# Tuning a nanobody against an AraC-type DNA-binding protein

The target was an AraC-type DNA-binding protein from Fodinibius, possibly a single domain of it.

Target sequence: MNKQRQLASIGEALSILQDEVCHIITVQYWAQAVGYECSKKFSNVFRNEFGKRPQPVLISFRTRKAIALVRKSNLSNYEIAQKLKLRNEKGLYQFVKEQTGHSPTAIQNMVASDYQRLQKRLCNKISE

Starting nanobody, numbered sequentially rather than by an antibody scheme: EVQLVESGGGLVQAGGSLRLSCVASGITSDYEVMAWYRQPPGNERDWVATIFDGFPFSADSVKGRFTVSRDNAKNTLYLQMNSLEPEDTATYYCWDFDVEIWGQGTLVTVSS

In silico complex, binder last:
């Protein structure tokens, strides 16, 4: 029976996100990946267990992945957008700019101390 | 060059405690997303715990027994393991989400 593969507990929610950050683009997809049919129930259980809403956590992980890929220079912005399931290079620009206040090019060229400060600011976004 | 080095593994009797360390070289920050995983003999690597923005998250199987923490000044991730059981026998690995690297692992053996 295949139900065992779908009976992940809320305690596994973060590990599933860590492993699949490029594919889990919404709280609905995250909920389904963990084994919840209803994203509202997933969000309530997640908040009760972890004291955080799932959306800011999801966005923080995806933002961290995006800026890490931008700094690696091995992938084009087109390839990064595809990897993260964003529509195109403009979609990547908009996502990164909205979440960090900086363009992908600015992040790529950022000195290490400013980049580390940016990463710290992303963590603070998950506070309520 | 960024490297993660785990230490603190060893042989311990059931009910005992160990503290694992993961030292990150070449990384300085107050904000990292880091995790512990373990690979039991003959099995797949399983998630144990993650520290994210100072908040610990842990697998149900270790909740209440294992505590993940980080000392930013030492750039070191810790895993305090209490009330160890034979089922906790595994090679424990450190993972850094931001740089996507694994450490070499440290073996923990829990005897009955």
């Amino acid at each position: 029976m295949n139900k065992q593969r779908q009976l992940a507990s809320i305690g596994e929610a973060l590990s599933i996100l860590q492993d699949e950050v490029c594919h889990i683009i919404t709280v609905q997809y995250w909920a389904q990946a963990v084994g919840y049919e209803c994203s509202k129930k997933f969000s309530n259980v997640f908040r009760n267990e972890f004291g955080k809403r799932p959306q800011p956590v999801l966005i923080s992980f995806r933002t961290r992945k995006a800026i890490a890929l931008v700094r690696k220079s091995n992938l084009s912005n087109y390839e990064i957008a595809q990897k993260l399931k964003l529509r195109n290079e403009k979609g990547l620009y908009q996502f990164v700019k909205e979440q960090t206040g900086h363009s992908p090019t600015a992040i790529q060229n950022m000195v290490a101390s400013d980049y580390q400060r940016l990463q710290k600011r992303l963590c603070n976004k998950i506070s309520e | 060059e960024v490297q993660l080095v785990e230490s603190g593994g060893g042989l311990v009797q059931a009910g005992g405690s160990l503290r694992l360390s993961c030292v990150a070289s070449g990384i300085t920050s107050d904000y990292e997303v880091m995790a512990w995983y373990r690979q039991p003999p003959g099995n797949e690597r399983d998630w144990v715990a993650t520290i994210f923005d100072g908040f610990p998250f842990s697998a149900d199987s270790v909740k209440g027994r294992f505590t993940v923490s980080r000392d930013n000044a030492k750039n070191t991730l810790y895993l305090q393991m209490n009330s160890l059981e034979p089922e906790d026998t595994a090679t424990y690995y450190c993972w850094d989400f931001d740089v996507e690297i694994w450490g070499q692992g440290t073996l923990v053996t829990v005897s009955s």

Every structure and binding outcome here is a computational prediction, and none has been measured.

Round 1. With Y31F and F57L, the binder's predicted hold on the target loosened sharply. In the starting design, Y31 in CDR1 lay against the target's K120 and C123 and made a backbone hydrogen bond to its R64, while F57 in CDR2 rested on target L14 and F50. The variant could not be placed reliably, so the loss cannot be traced to either mutation.

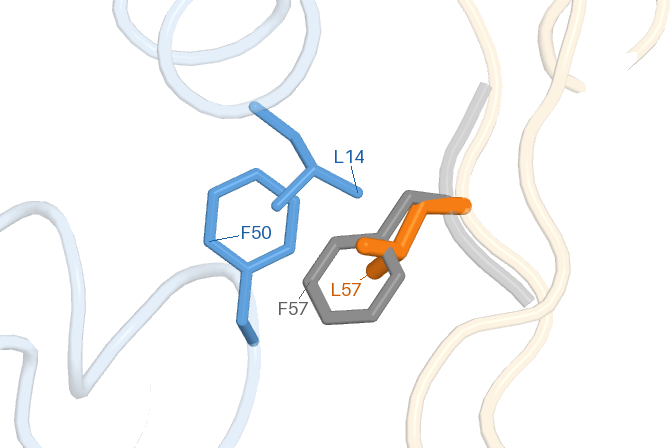
F57L near target L14 and F50, with the variant overlaid on the earlier pose, the old side chain in gray, the new one in orange and target residues in blue. Here and below, any dashes link polar atoms that lie close in one sampled model; the text counts only contacts that most of the models share.

Round 2. D53G with S58Y was predicted to bind far more tightly, and became the current lead. D53 in CDR2 had pressed against target C123 and I126, whereas glycine only grazed C123. Position 58 traded a faint touch on target G11 for one on F50. The binder also shifted, letting its D30 form a salt bridge with target R64 and its E32 with K120. Removing a charge from a nonpolar patch may have allowed this, though the mutations were not tested separately.

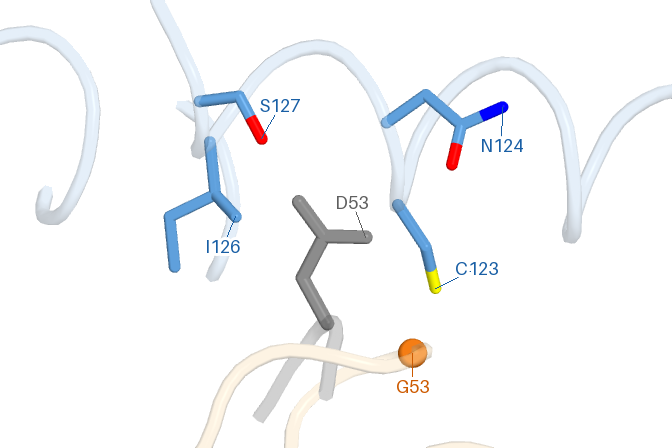
D53G beside target C123, N124, I126 and S127.

Round 3. The variant carrying F57D, Y58D and D98S performed far worse than the current lead in the predictions. F57 had covered target L14, F50 and I126, Y58 had brushed F50, and D98 in CDR3 had paired with target R64. No trustworthy pose emerged. Putting carboxylates beside a greasy surface while removing a salt bridge offers several plausible causes.

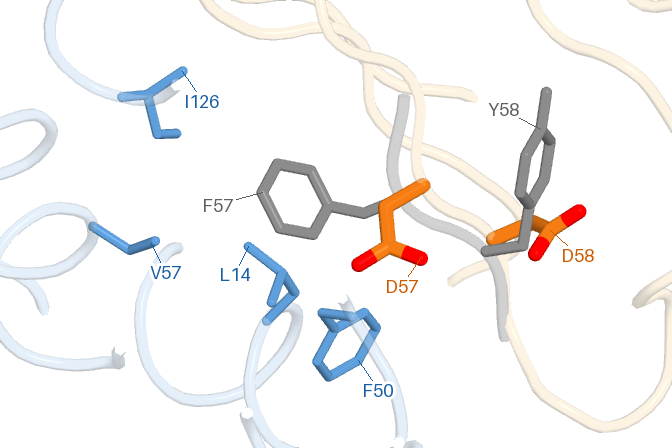
F57D and Y58D near target L14, F50, V57 and I126, with the variant overlaid on the earlier pose.

Round 4. F55H with D98G weakened predicted affinity. F55 in CDR2 had leaned on target K52, but histidine only skimmed target F50. Glycine at 98 gave up the salt bridge to target R64 and kept just glancing contacts. The binder adopted a different pose, perhaps because it had lost footholds in both loops.

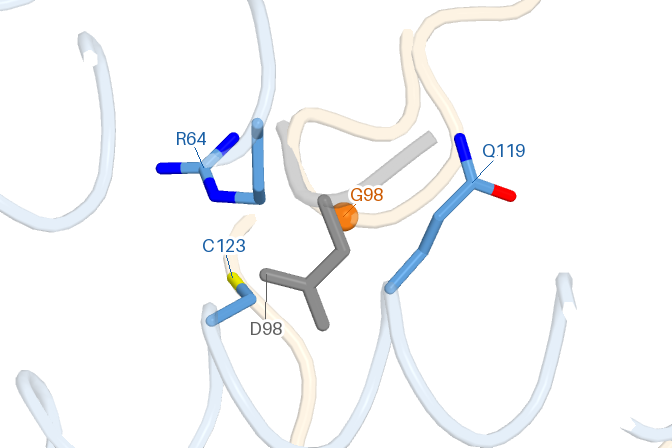
D98G with target R64, Q119 and C123, the old binder overlaid on the new pose.

Round 5. G53M and F55E rendered the binder much less potent in the model. G53 had sat lightly by target C123, and F55 against target K52. Glutamate might seem a natural partner for that lysine, but the variant had no dependable pose to show any pairing. Crowding at 53 or the missing ring at 55 could be responsible.

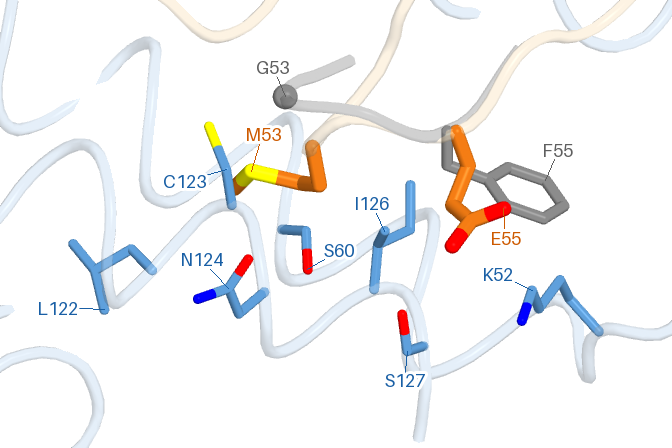
G53M and F55E near target K52, C123 and I126, with the variant overlaid on the earlier pose.

Round 6. With F52Y and G53V in place, the predicted grip loosened. F52 in CDR2 had nestled among target S60, F61, C123 and I126. Tyrosine added a hydrogen bond to S60 and reached target V57, while valine took over the contact with C123. Elsewhere, binder W47 lost target L14 and binder F57 lost I126, so the local gains may have come at the expense of nonpolar packing nearby.

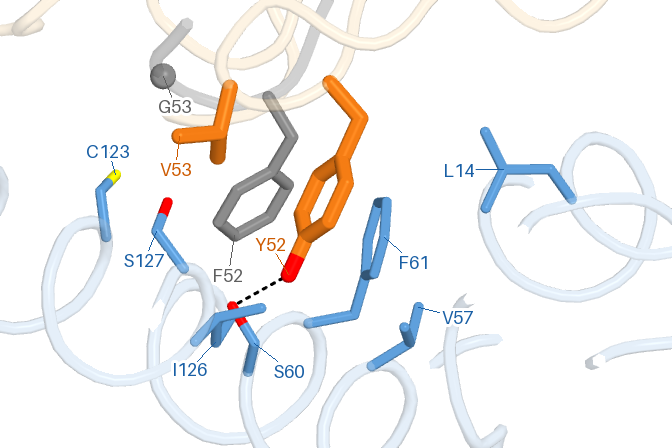
F52Y and G53V among target V57, S60, F61, C123 and I126.

Round 7. D30T, F52Y and F97M together were predicted to bind more loosely. Threonine at 30 in CDR1 lay along target Q116, Q119 and K120 but could not keep the salt bridge to R64. Y52 again hydrogen-bonded to target S60. In CDR3, F97 had spanned target V21, F61, R64 and K65, and methionine retained only F61 and R64. The lost charge pair and reduced coverage probably outweighed the new hydrogen bond.

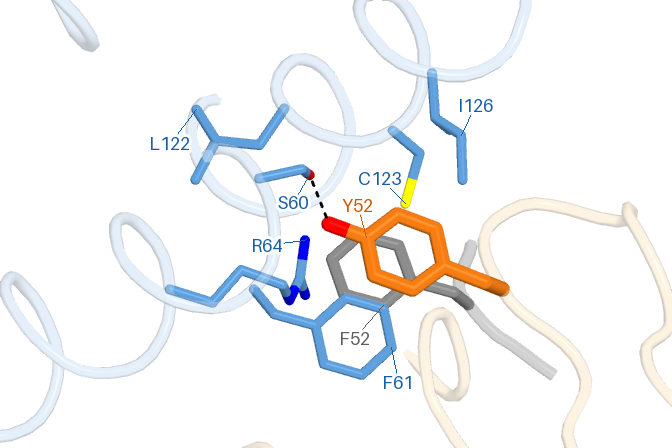
F52Y among target S60, F61, R64, C123 and I126.

Round 8. The E32L and D98G variant fared far worse than the current lead in the calculations. Binder E32 had formed a salt bridge with target K120, and binder D98 with target R64. Neither replacement carries a charge, and the model found no convincing placement. That suggests this basic stretch of the target favors acidic partners.

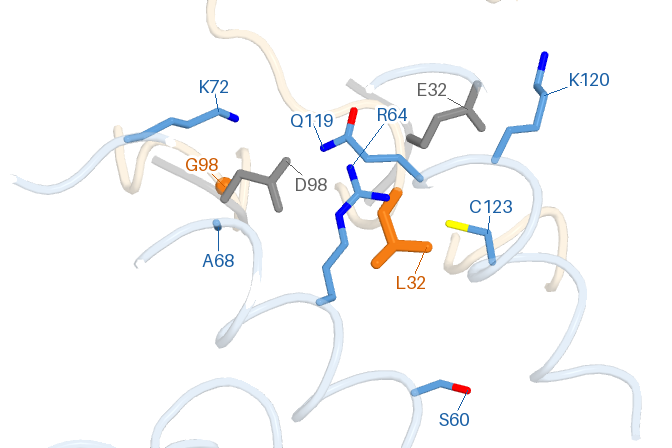
E32L and D98G near target R64, Q119 and K120, with the variant overlaid on the earlier pose.

Round 9. E32D with F97Y improved predicted affinity, and the pair entered the current lead. The shorter aspartate in CDR1 preserved the salt bridge to target K120. Tyrosine at 97 let go of target V21 but stayed against F61, R64 and K65, adding a hydrogen bond to the backbone of F61. Binder D98 also settled against R64. Both mutations conserved the existing chemistry, and either could have supplied the gain.

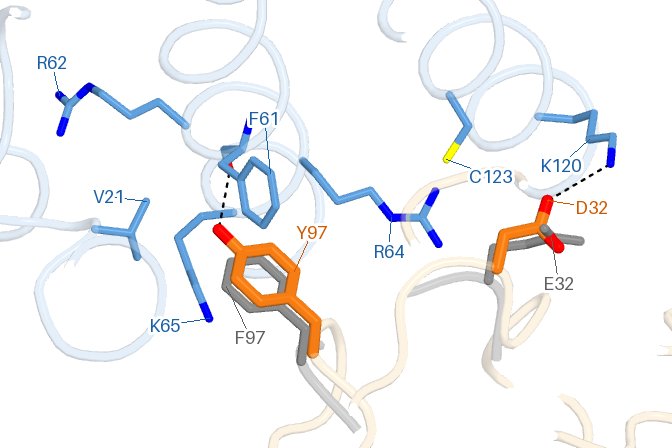
F97Y and E32D with target V21, F61, R64, K65 and K120.

Round 10. F55Y, Y97F and V99D made the binder more potent in the predictions, and this variant became the current lead. Y55 kept the contact with target K52 and added a hydrogen bond to the backbone of target F50. The restored F97 gave up tyrosine's hydrogen bond, but reached target Q18 and V21 and bonded through its backbone to K65. In CDR3, V99 had hardly met target K72, whereas aspartate formed a salt bridge with it. Binder D98 also gained a backbone hydrogen bond to K65. The new polar contacts plausibly helped, but no single mutation can take the credit.

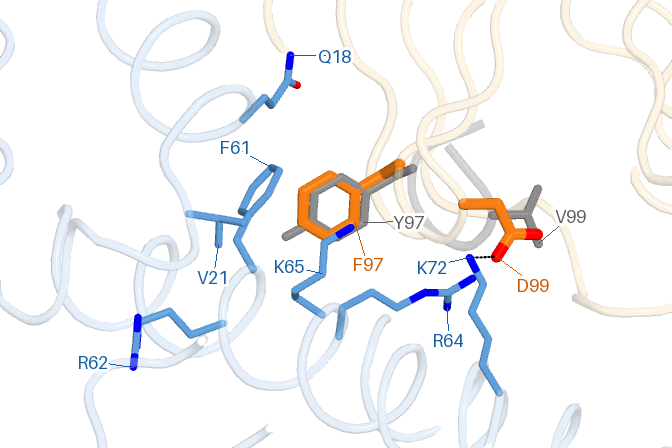
Y97F and V99D with target Q18, V21, F61, K65 and K72.

Round 11. Once D30L and D99E were present, the modelled hold on the target weakened greatly. D30 had paired with target R64 and lain against Q116 and Q119, while leucine merely brushed K120. Glutamate at 99 kept the negative charge yet lost the salt bridge to target K72. Charge alone was apparently not enough, although the change at 30 may also have disturbed that pairing.

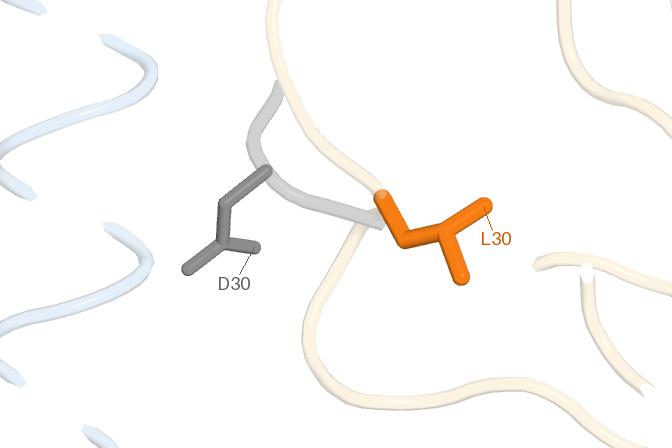
D30L, with the old binder overlaid on the new pose and no target residue close enough to be drawn.

Round 12. S29V, A35G and D98N were predicted to make binding far looser. S29 in CDR1 had hydrogen-bonded to target R64 and Q119, and A35 had grazed target Q18. Neither replacement made a lasting contact. Asparagine at 98 kept the hydrogen bond to Q119 but lost target R64, K65 and A68. The binder shifted and its D30 also parted from R64, suggesting that the polar contacts around this arginine support one another.

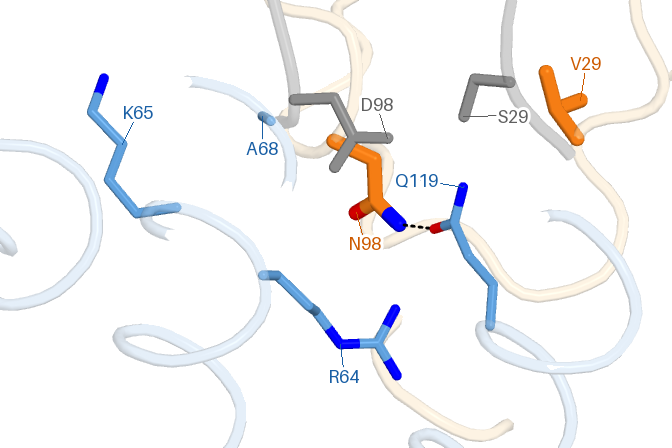
D98N and S29V near target R64, K65, A68 and Q119.

Round 13. The D30N and Y55Q variant came out worse than the current lead in the model. Asparagine stayed against target Q116 and Q119 and bonded to the backbone of Q116, but the salt bridge to R64 was gone. Glutamine at 55 hydrogen-bonded to target K52 instead of the F50 backbone. Binder F97 and D98 also lost their backbone bonds to target K65. The amides found partners, though seemingly less useful ones.

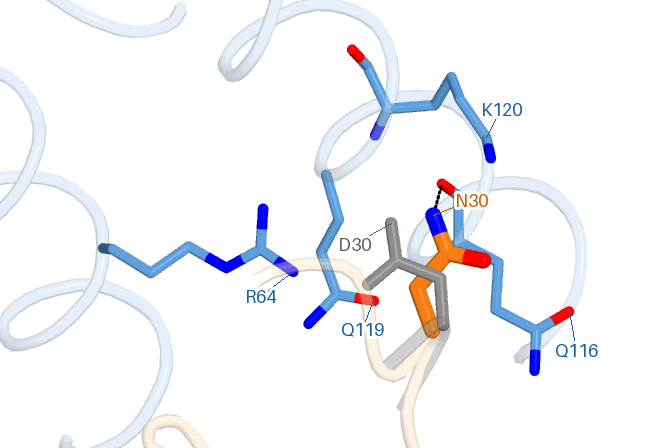
D30N with target R64, Q116, Q119 and K120.

Round 14. Y55L with D98E lowered predicted affinity. Leucine left target F50 and K52 for I126. Glutamate preserved the salt bridge to target R64 and the hydrogen bond to Q119, but not the backbone bond to K65. Binder D30 lost R64 and Q119 as its neighbor Y31 moved in. The longer acid may have unsettled this cluster, though the missing tyrosine could matter as much.

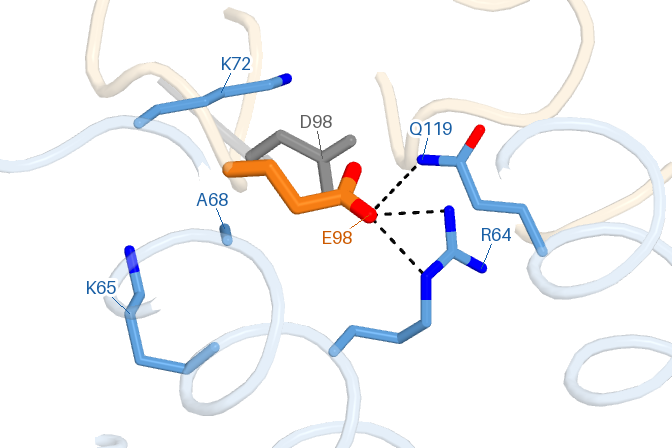
D98E with target R64, K65, A68, K72 and Q119.

Round 15. F57I, F97L and D99I left the binder far less potent by computation. F57 had covered target L14, F50, V57 and I126, F97 had stretched from target Q18 and V21 to F61, R64 and K65, and D99 had paired with target K72. The variant had no reliable pose. Smaller branched side chains may not replace broad, flat rings, and isoleucine cannot form a salt bridge.

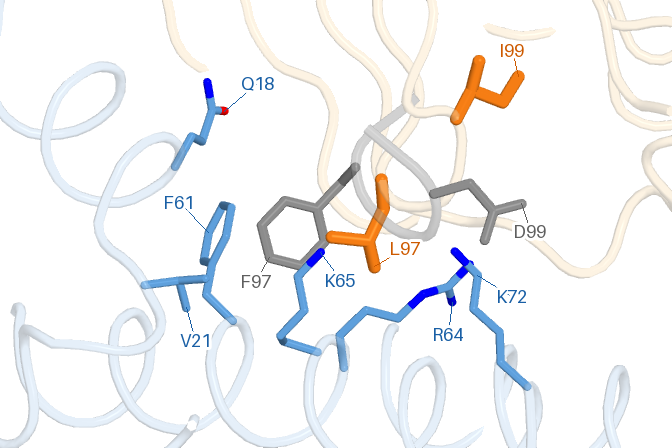
F97L and D99I near target V21, F61, K65 and K72, with the variant overlaid on the earlier pose.

Round 16. With Y31R and F52V, the binder's expected grip slackened. Y31 had only skimmed target R64, and arginine found no stable partner. Valine at 52 retained target F61, C123 and I126 but fell short of S60 and R64. Binder D30 also lost its salt bridge to R64. Thinner packing and an added positive charge near a basic surface are both possible causes.

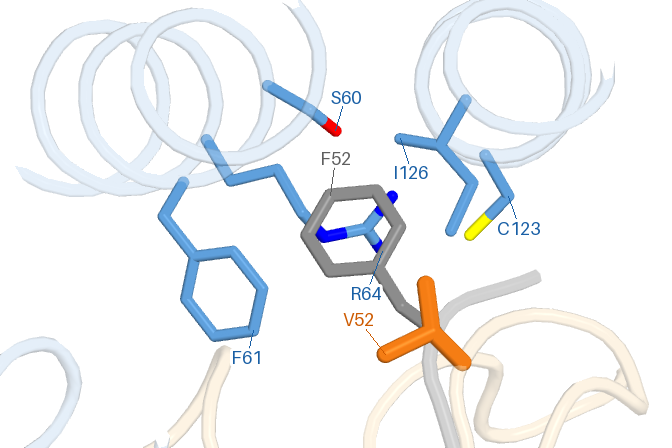
F52V among target S60, F61, R64, C123 and I126.

Round 17. F57H, A59E and E100D together were predicted to bind far more loosely. Histidine kept target L14 and F50 but lost V57 and I126. A59 in CDR2 had made no steady contact, and glutamate there sat near the like-charged target E12. Shortening E100 in CDR3 broke its salt bridge to target K65, and binder D30 lost R64 as well. Repulsion, reduced packing and broken charge pairs may all have contributed.

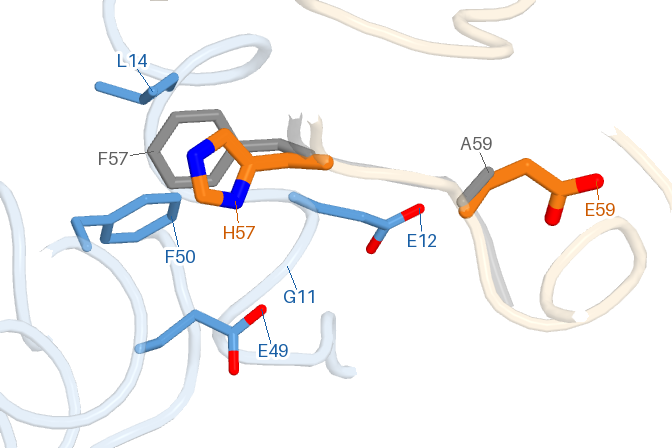
F57H and A59E near target E12, L14, E49 and F50, with the old binder overlaid on the new pose.

The best design overall came from round 10. It carried E32D, D53G, F55Y, S58Y and V99D, had a confidently modelled interface, and was predicted to bind far better than the starting nanobody.

Final sequence: EVQLVESGGGLVQAGGSLRLSCVASGITSDYDVMAWYRQPPGNERDWVATIFGGYPFYADSVKGRFTVSRDNAKNTLYLQMNSLEPEDTATYYCWDFDDEIWGQGTLVTVSS

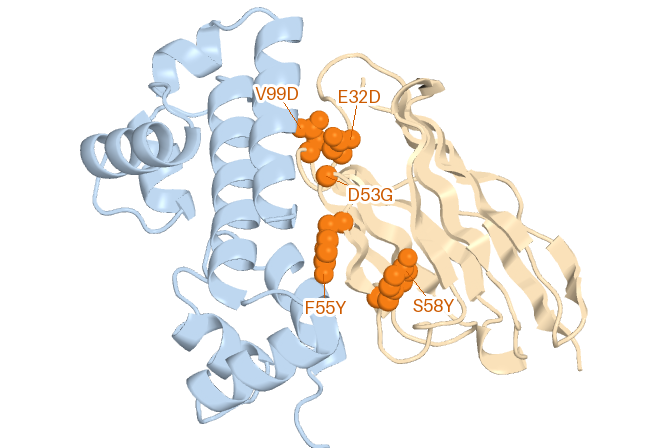
The final complex, with the target in pale blue, the binder in pale orange and side chains that differ from the start as orange spheres.

So what does this target want? Mutations always came in groups, so preferences at single positions remain inferences. The predictions favor aromatic rings over its largely nonpolar helical surface: binder F52 against target F61, C123 and I126, binder F57 against L14, F50, V57 and I126, and binder F97 against V21 and F61, where tyrosine also served. They favor tyrosine at 55, beside target F50 and K52, and glycine at 53.

Along the target's basic stretch, the predictions favor acids of the appropriate length: binder D30 and D98 for R64, D99 for K72 and E100 for K65. Binder S29 supports these by hydrogen-bonding to target R64 and Q119, while binder Y37 and T50 bond to target Q18 and framework K63 pairs with target E49.

The predictions argue against neutralizing or resizing the acids at 30 and 98 to 100, shrinking the rings, adding bulk at 53, or placing negative charge at 57 or near target E12. Above all, they favor keeping the network around target R64 intact, since a new hydrogen bond elsewhere did not appear to make up for disturbing it.